Engineer: The site on UPF0235 protein HOO96_11730, a bacterial protein, is mostly loops, mixing positively charged arginines with nonpolar side chains and exposed glycine backbone. How does a helical minibinder meet such varied chemistry?

The target sequence is: MRIEVYAKPRAKKSAILGAREGALEVALAAMPVEGAANDELVATLAKALGLRKADVELVRGQGSRTKLVILHGIAEADLRARLDLLSR

The starting binder, 75 residues long, is: SIGDMNLAQVEDALFDLWDEKLDAREAYEAQVNREVAGSGMTDPEIDRYVDRVINARFARRYRALQRAYHRLLAQ

Predicted structure:
Amino acid sequence: MRIEVYAKPRAKKSAILGAREGALEVALAAMPVEGAANDELVATLAKALGLRKADVELVRGQGSRTKLVILHGIAEADLRARLDLLSR
Amino acid sequence: SIGDMNLAQVEDALFDLWDEKLDAREAYEAQVNREVAGSGMTDPEIDRYVDRVINARFARRYRALQRAYHRLLAQ
Repeated sequence: MRIEVYAKPRAKKSAILGAREGALEVALAAMPVEGAANDELVATLAKALGLRKADVELVRGQGSRTKLVILHGIAEADLRARLDLLSR
Repeated sequence: SIGDMNLAQVEDALFDLWDEKLDAREAYEAQVNREVAGSGMTDPEIDRYVDRVINARFARRYRALQRAYHRLLAQ
């Protein structure tokens, strides 16, 4: 499943903040040094969604706030269900 | 001066520079998309071109702060 992710740096804690218009807002607690923010994004999505890091693929936007991510092995309904659980 | 900064100040400066770079990238990408409309350039080609220009524009400032960051971590 392809999703758009909007990365928000300078967070105290990494977490999915919510979903808006087909994009996930993700807070990142990582320094913008040597790809650490992109690595933290992958780890944050994997943990929050119950996926392996190998199932989270950053395909575009490595140097952008808005990134294109593929979540392998999950459908839109499953993603929505997991996001609903996180909002509780 | 960078040489007078402590670790926290360098961290803040890196985040500030990152925000500035991302703003510049967003503006430049919009400009490039307007200039190459109808040219046949793909999204990955545009990304690579934009990243090359923006990375070059910010390279000196990033190198200076990253050197300070790594030096202060090594203490």

Analyst: We can compare each variant with the current lead, the best design up to that point. The structures and effects on binding are a prediction model's presumably reasonable guesses, not measurements.

Engineer: The first trial is Trp18→Asn/Leu22→Asp, in the binder's first helix. Trp18 rests against target Pro9 and Pro32, and Leu22 against target Ser64 and Arg65. What happens?

Analyst: The pair comes out behind in the prediction, so the start remains the current lead. The variant has no reliable placement on the target. Losing nonpolar surface may be responsible, but neither mutation can be blamed individually.

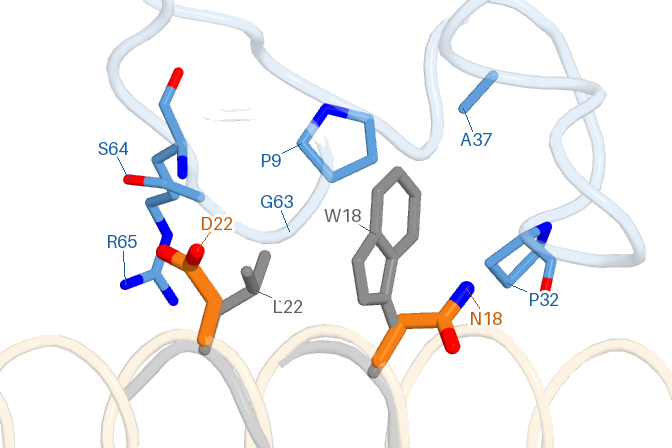
Trp18→Asn/Leu22→Asp is overlaid on the earlier pose, with old side chains gray, new ones orange, and target Pro9, Pro32, Ala37, Gly63, Ser64 and Arg65 blue. Each close-up shows one of several predicted models, with close polar atoms joined by dashes; the text goes by what most predictions agree on, which may be fewer bonds.

Engineer: What about Trp18→Gln alone, beside those same target prolines?

Analyst: It is computed to be strongly favorable and gives us a new lead. Gln18 still touches Pro9 and Pro32, so a slimmer, flexible side chain may fit this spot better than a bulky indole.

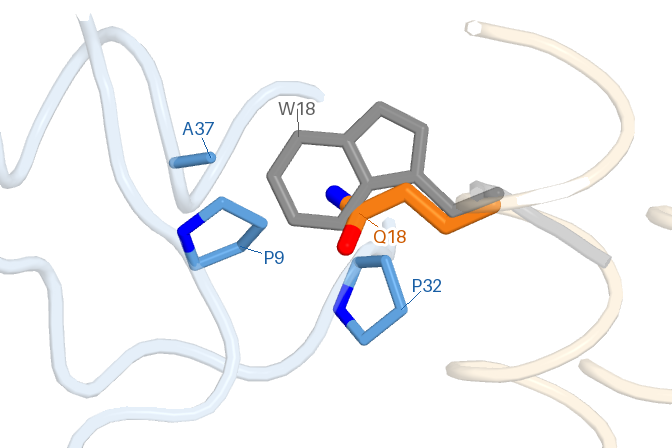
Trp18→Gln is shown with target Pro9, Pro32 and Ala37.

Engineer: In the binder's second helix, Asp43 only grazes target Arg60. How does Asp43→Tyr fare?

Analyst: It is expected to hurt and is dropped. Tyrosine makes similarly marginal contact. Since charges attract without close packing, the likely cost is the lost negative charge near Arg60.

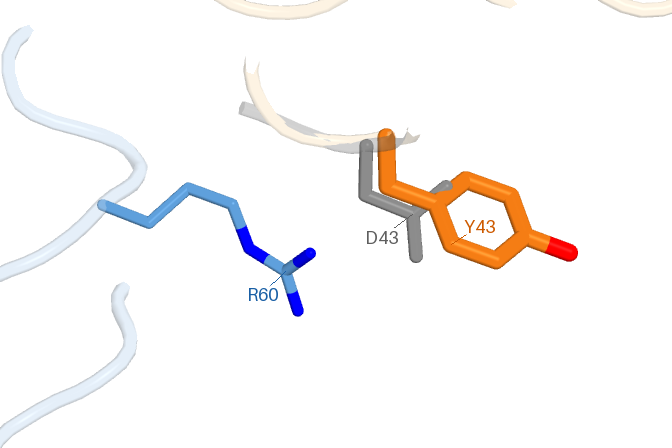
Asp43→Tyr is shown near target Arg60.

Engineer: Binder Arg25 hydrogen-bonds to the backbone of target Gly63 and lies against Gly63 and Ser64. What does Arg25→Met do?

Analyst: The modelled interaction gets much weaker, so Arg25 stays. No dependable bound arrangement emerges. Methionine is long and flexible too, but its side chain cannot donate a hydrogen bond, which probably matters here.

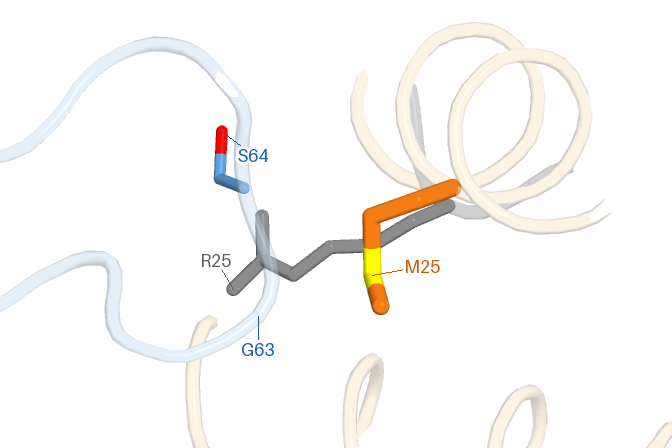
Arg25→Met appears beside target Gly63 and Ser64.

Engineer: Next is Phe15→Tyr, adding a hydroxyl to a binder ring that contacts target Arg10, Met31 and Pro32.

Analyst: That is computed to be unfavorable, and Phe15 remains. Tyrosine keeps those contacts and adds a hydrogen bond to the backbone of target Ala30, but binder Arg25 loses its bond to Gly63. Accommodating the hydroxyl may shift the binder at the expense of another part of the interface.

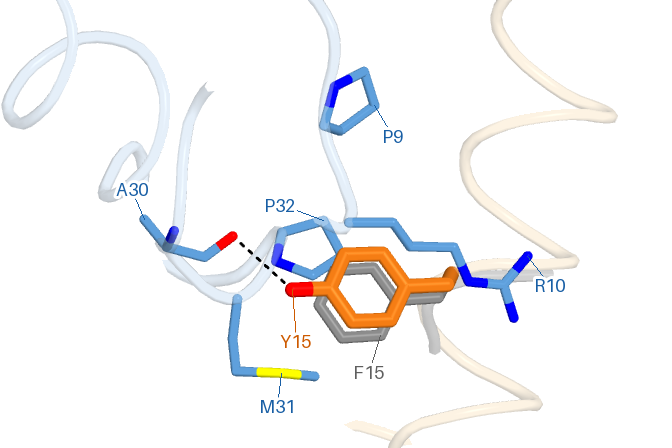
Phe15→Tyr is drawn among target Pro9, Arg10, Ala30, Met31 and Pro32.

Engineer: And Arg25→Tyr/Asp51→Glu? Binder Arg25 has that bond to target Gly63, which Asp51, in the second helix, only brushes.

Analyst: The pair comes out far behind in the prediction and is discarded. Its position on the target is uncertain. The effects cannot be separated, though the result agrees with the methionine trial in suggesting that this loop prefers arginine.

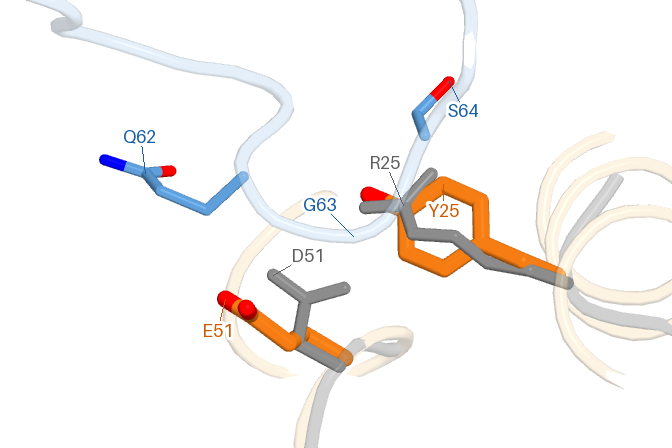
Arg25→Tyr/Asp51→Glu is shown with target Gln62, Gly63 and Ser64.

Engineer: Binder Glu26, in the first helix, forms a salt bridge with target Arg65. What about Glu26→Tyr?

Analyst: It is expected to hurt considerably, leaving the current lead in place. Tyr26 finds no consistent contact with the target, so the ring apparently offers nothing to replace the charge pair.

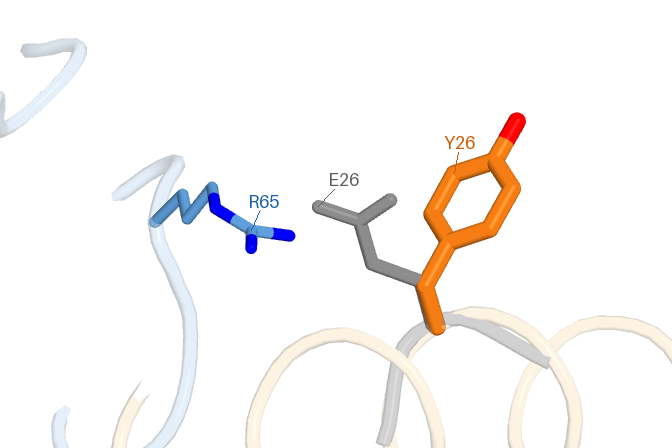
Glu26→Tyr appears with target Arg65.

Engineer: Pro44, in the binder's second helix, scarcely reaches target Arg60. How does Pro44→Asp do?

Analyst: It comes out ahead in the prediction and joins Gln18 in the current lead. Asp44 forms a salt bridge with Arg60, and binder Phe15 picks up contact with target Ala30. The added charge pairing is the likeliest reason.

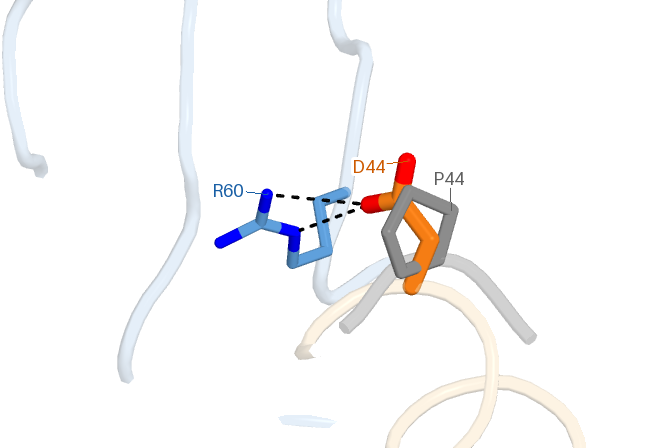
Pro44→Asp is drawn beside target Arg60.

Engineer: Now Gln18→Met/Asp19→Leu. Binder Gln18 sits against target Pro9 and Pro32, while Asp19 makes a salt bridge with target Arg10.

Analyst: Together they are computed to be strongly unfavorable, and neither is kept. The binder has no convincing placement. Leucine cannot pair with arginine's charge, a plausible cost, although methionine may contribute too.

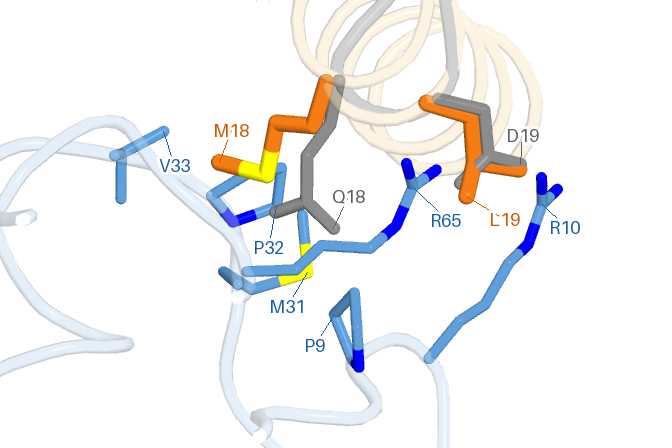
Gln18→Met/Asp19→Leu is overlaid on the earlier pose with target Pro9, Arg10, Met31, Pro32, Val33 and Arg65.

Engineer: What about Glu11→Lys/Gln66→Thr? Glu11, in the binder's first helix, touches target Met31, and Gln66, in the second, touches target Val33.

Analyst: The modelled interaction gets stronger, and both enter the current lead. Each new residue keeps the same partner, while binder Phe15 loses its Ala30 contact. These contacts do not explain the gain, and neither mutation can take sole credit.

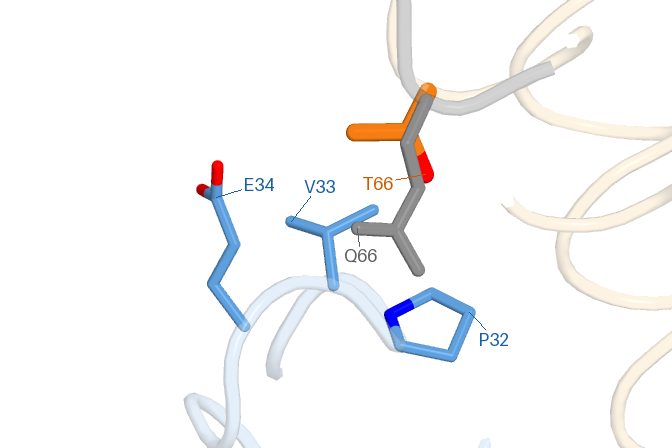
Gln66→Thr is shown with target Pro32, Val33 and Glu34.

Engineer: Then Gln18→Leu/Thr66→Ala, where binder Gln18 meets the target prolines and Thr66 meets target Val33?

Analyst: This comes out behind in the prediction, so Gln18 and Thr66 stay. Leu18 still contacts Pro9 and Pro32, but Ala66 hardly reaches Val33. Alanine may be too small, though leucine's share is unknown.

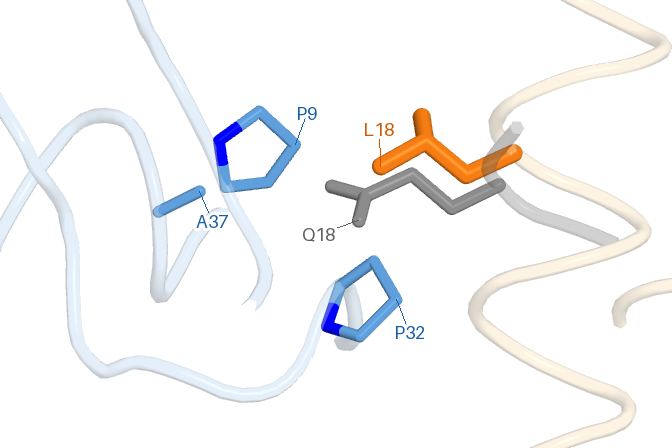
Gln18→Leu appears with target Pro9, Pro32 and Ala37.

Engineer: Binder Asp47, in the second helix, lies against target Arg60 and hydrogen-bonds to the backbone of Gly61. What follows from Asp47→Leu?

Analyst: The modelled interaction gets far weaker, and Asp47 is retained. Leucine still touches Arg60 but cannot make the Gly61 bond, and a bond that binder Asp51 makes to the Gly63 backbone in the current lead also disappears. Asp47 probably helps align this helix with the target loop.

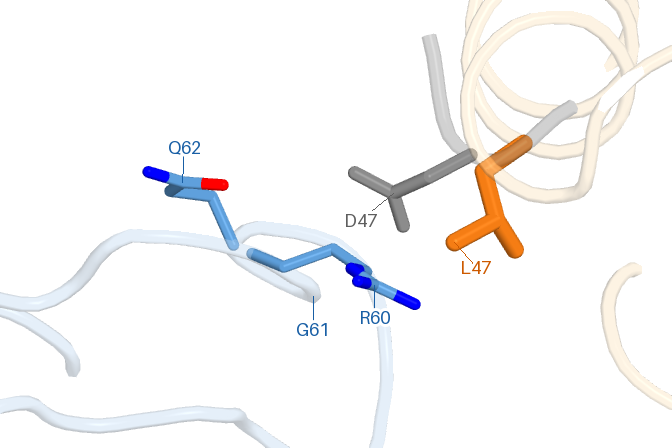
Asp47→Leu is drawn with target Arg60, Gly61 and Gln62.

Engineer: Asp12, in the binder's first helix, has a salt bridge to target Arg10. And Asp12→Glu?

Analyst: The prediction is essentially unchanged, so the current lead keeps Asp12. Glutamate makes the same bridge, suggesting that this position tolerates either length of acidic side chain.

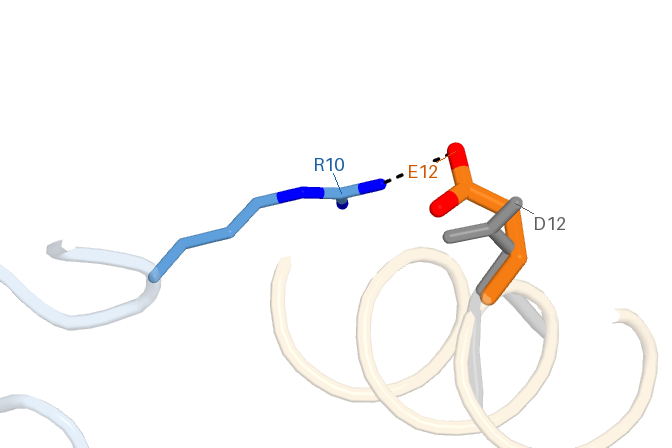
Asp12→Glu is shown beside target Arg10.

Engineer: Binder Lys11 leans on target Met31. How does Lys11→Val fare?

Analyst: It is expected to hurt a great deal and is not adopted. Valine still touches Met31, but binder Leu14 no longer does. The hydrogen bonds from binder Asp51 to target Gly63 and binder His70 to target Glu34 also vanish. A short, branched residue, less suited to helices than lysine or glutamate, may change how the binder sits.

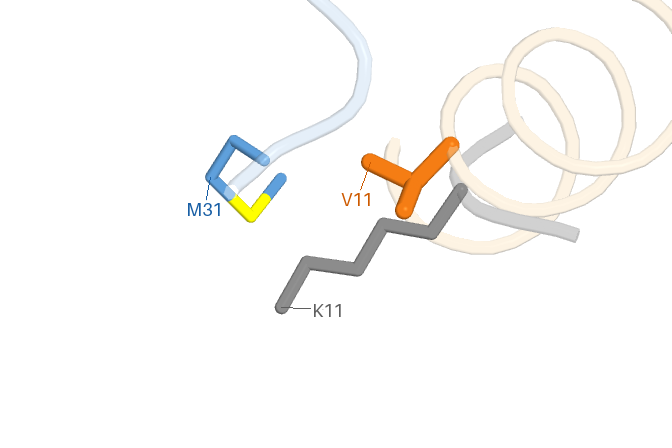
Lys11→Val appears beside target Met31.

Engineer: Consider Asp44→Tyr/Asp47→Asn. Binder Asp44 has its salt bridge to target Arg60, and Asp47 contacts Arg60 and the Gly61 backbone.

Analyst: The pair is computed to be highly unfavorable, so both aspartates stay. Tyr44 has no stable contact, Asn47 only skims Arg60, and binder Arg25 and Asp51 lose their bonds to Gly63. Binder Tyr62 gains contact with target Val33 and a bond to the Glu34 backbone, without compensating. Removing both charges probably loosens the hold on the Arg60 region.

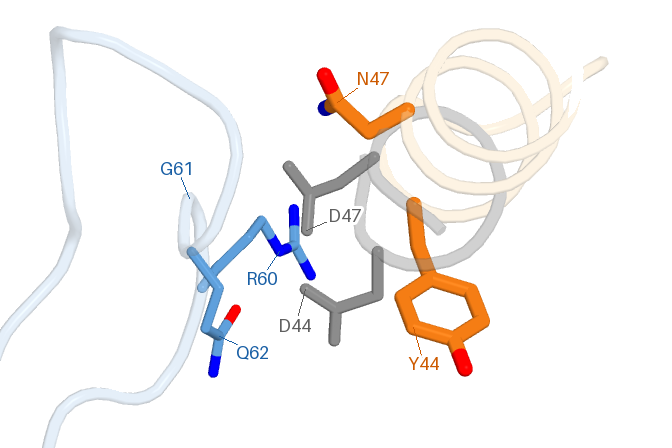
Asp44→Tyr/Asp47→Asn is shown with target Arg60, Gly61 and Gln62.

Engineer: What does Asp19→Gln do, at the binder position that forms a salt bridge with target Arg10?

Analyst: It comes out far behind in the prediction, and the current lead stands. No trustworthy bound arrangement appears. Glutamine is polar but neutral, so the charge itself seems important, consistent with the earlier pair containing Leu19.

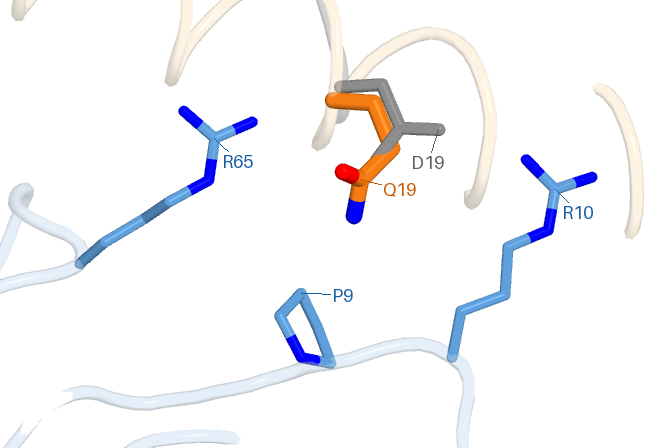
Asp19→Gln is overlaid on the earlier pose with target Pro9, Arg10 and Arg65.

Engineer: Leu14, in the binder's first helix, nestles against target Met31, Pro32 and Val33. What about Leu14→Thr?

Analyst: The modelled interaction gets much weaker, so Leu14 stays. The variant cannot be placed with confidence. Smaller and more polar, threonine presumably covers this nonpolar stretch poorly.

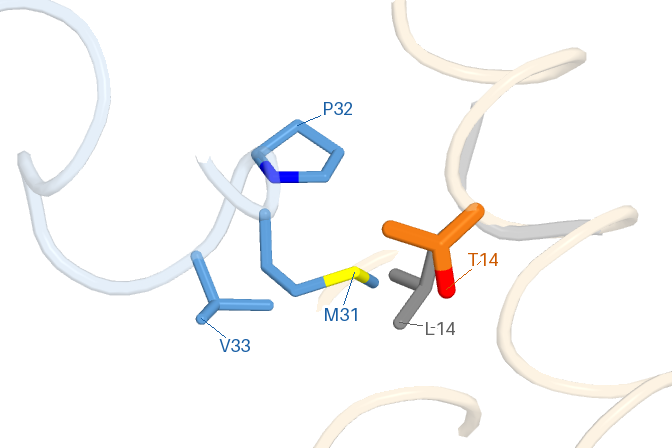
Leu14→Thr is overlaid on the earlier pose with target Met31, Pro32 and Val33.

Engineer: Which design is best overall?

Analyst: The one carrying Glu11→Lys/Trp18→Gln/Pro44→Asp/Gln66→Thr. It comes out far ahead of the start in the prediction, with a confidently modelled interface.

Its sequence is: SIGDMNLAQVKDALFDLQDEKLDAREAYEAQVNREVAGSGMTDDEIDRYVDRVINARFARRYRALTRAYHRLLAQ

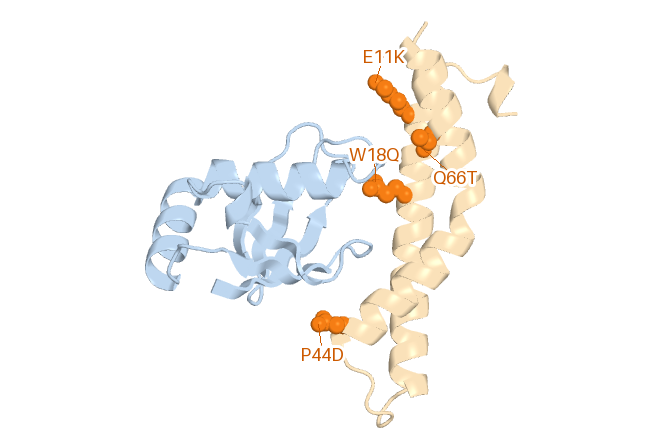
The final complex shows the target in pale blue and the binder in pale orange, with side chains that differ from the start as orange spheres.

Engineer: So what does this target want from a binder?

Analyst: The predictions favor acidic side chains facing its arginines: binder Asp12, Asp16 and Asp19 at target Arg10, Asp23 and Glu26 at target Arg65, and Asp43 and Asp44 at target Arg60. Glutamate serves about equally well at position 12. They also favor hydrogen bonds to the target's backbone, from binder Asp47 to Gly61 and from Arg25 and Asp51 to Gly63.

Over the target's Met31 to Val33 stretch, they favor nonpolar cover from binder Leu14, Phe15 and Tyr69, flanked by Lys11 and Thr66, with glutamine rather than tryptophan at position 18 against the prolines. Binder Leu22 rests on target Ser64 and Arg65, and binder His70 bonds to target Glu34. The roles of Asp16, Leu22, Asp23, Asp51, Thr66, Tyr69 and His70 are less certain, since none is mutated alone.

The predictions argue against removing the binder's negative charges at 19, 26, 43 or 47, replacing Arg25, putting short, branched residues at 11 or 14, or adding a hydroxyl to Phe15.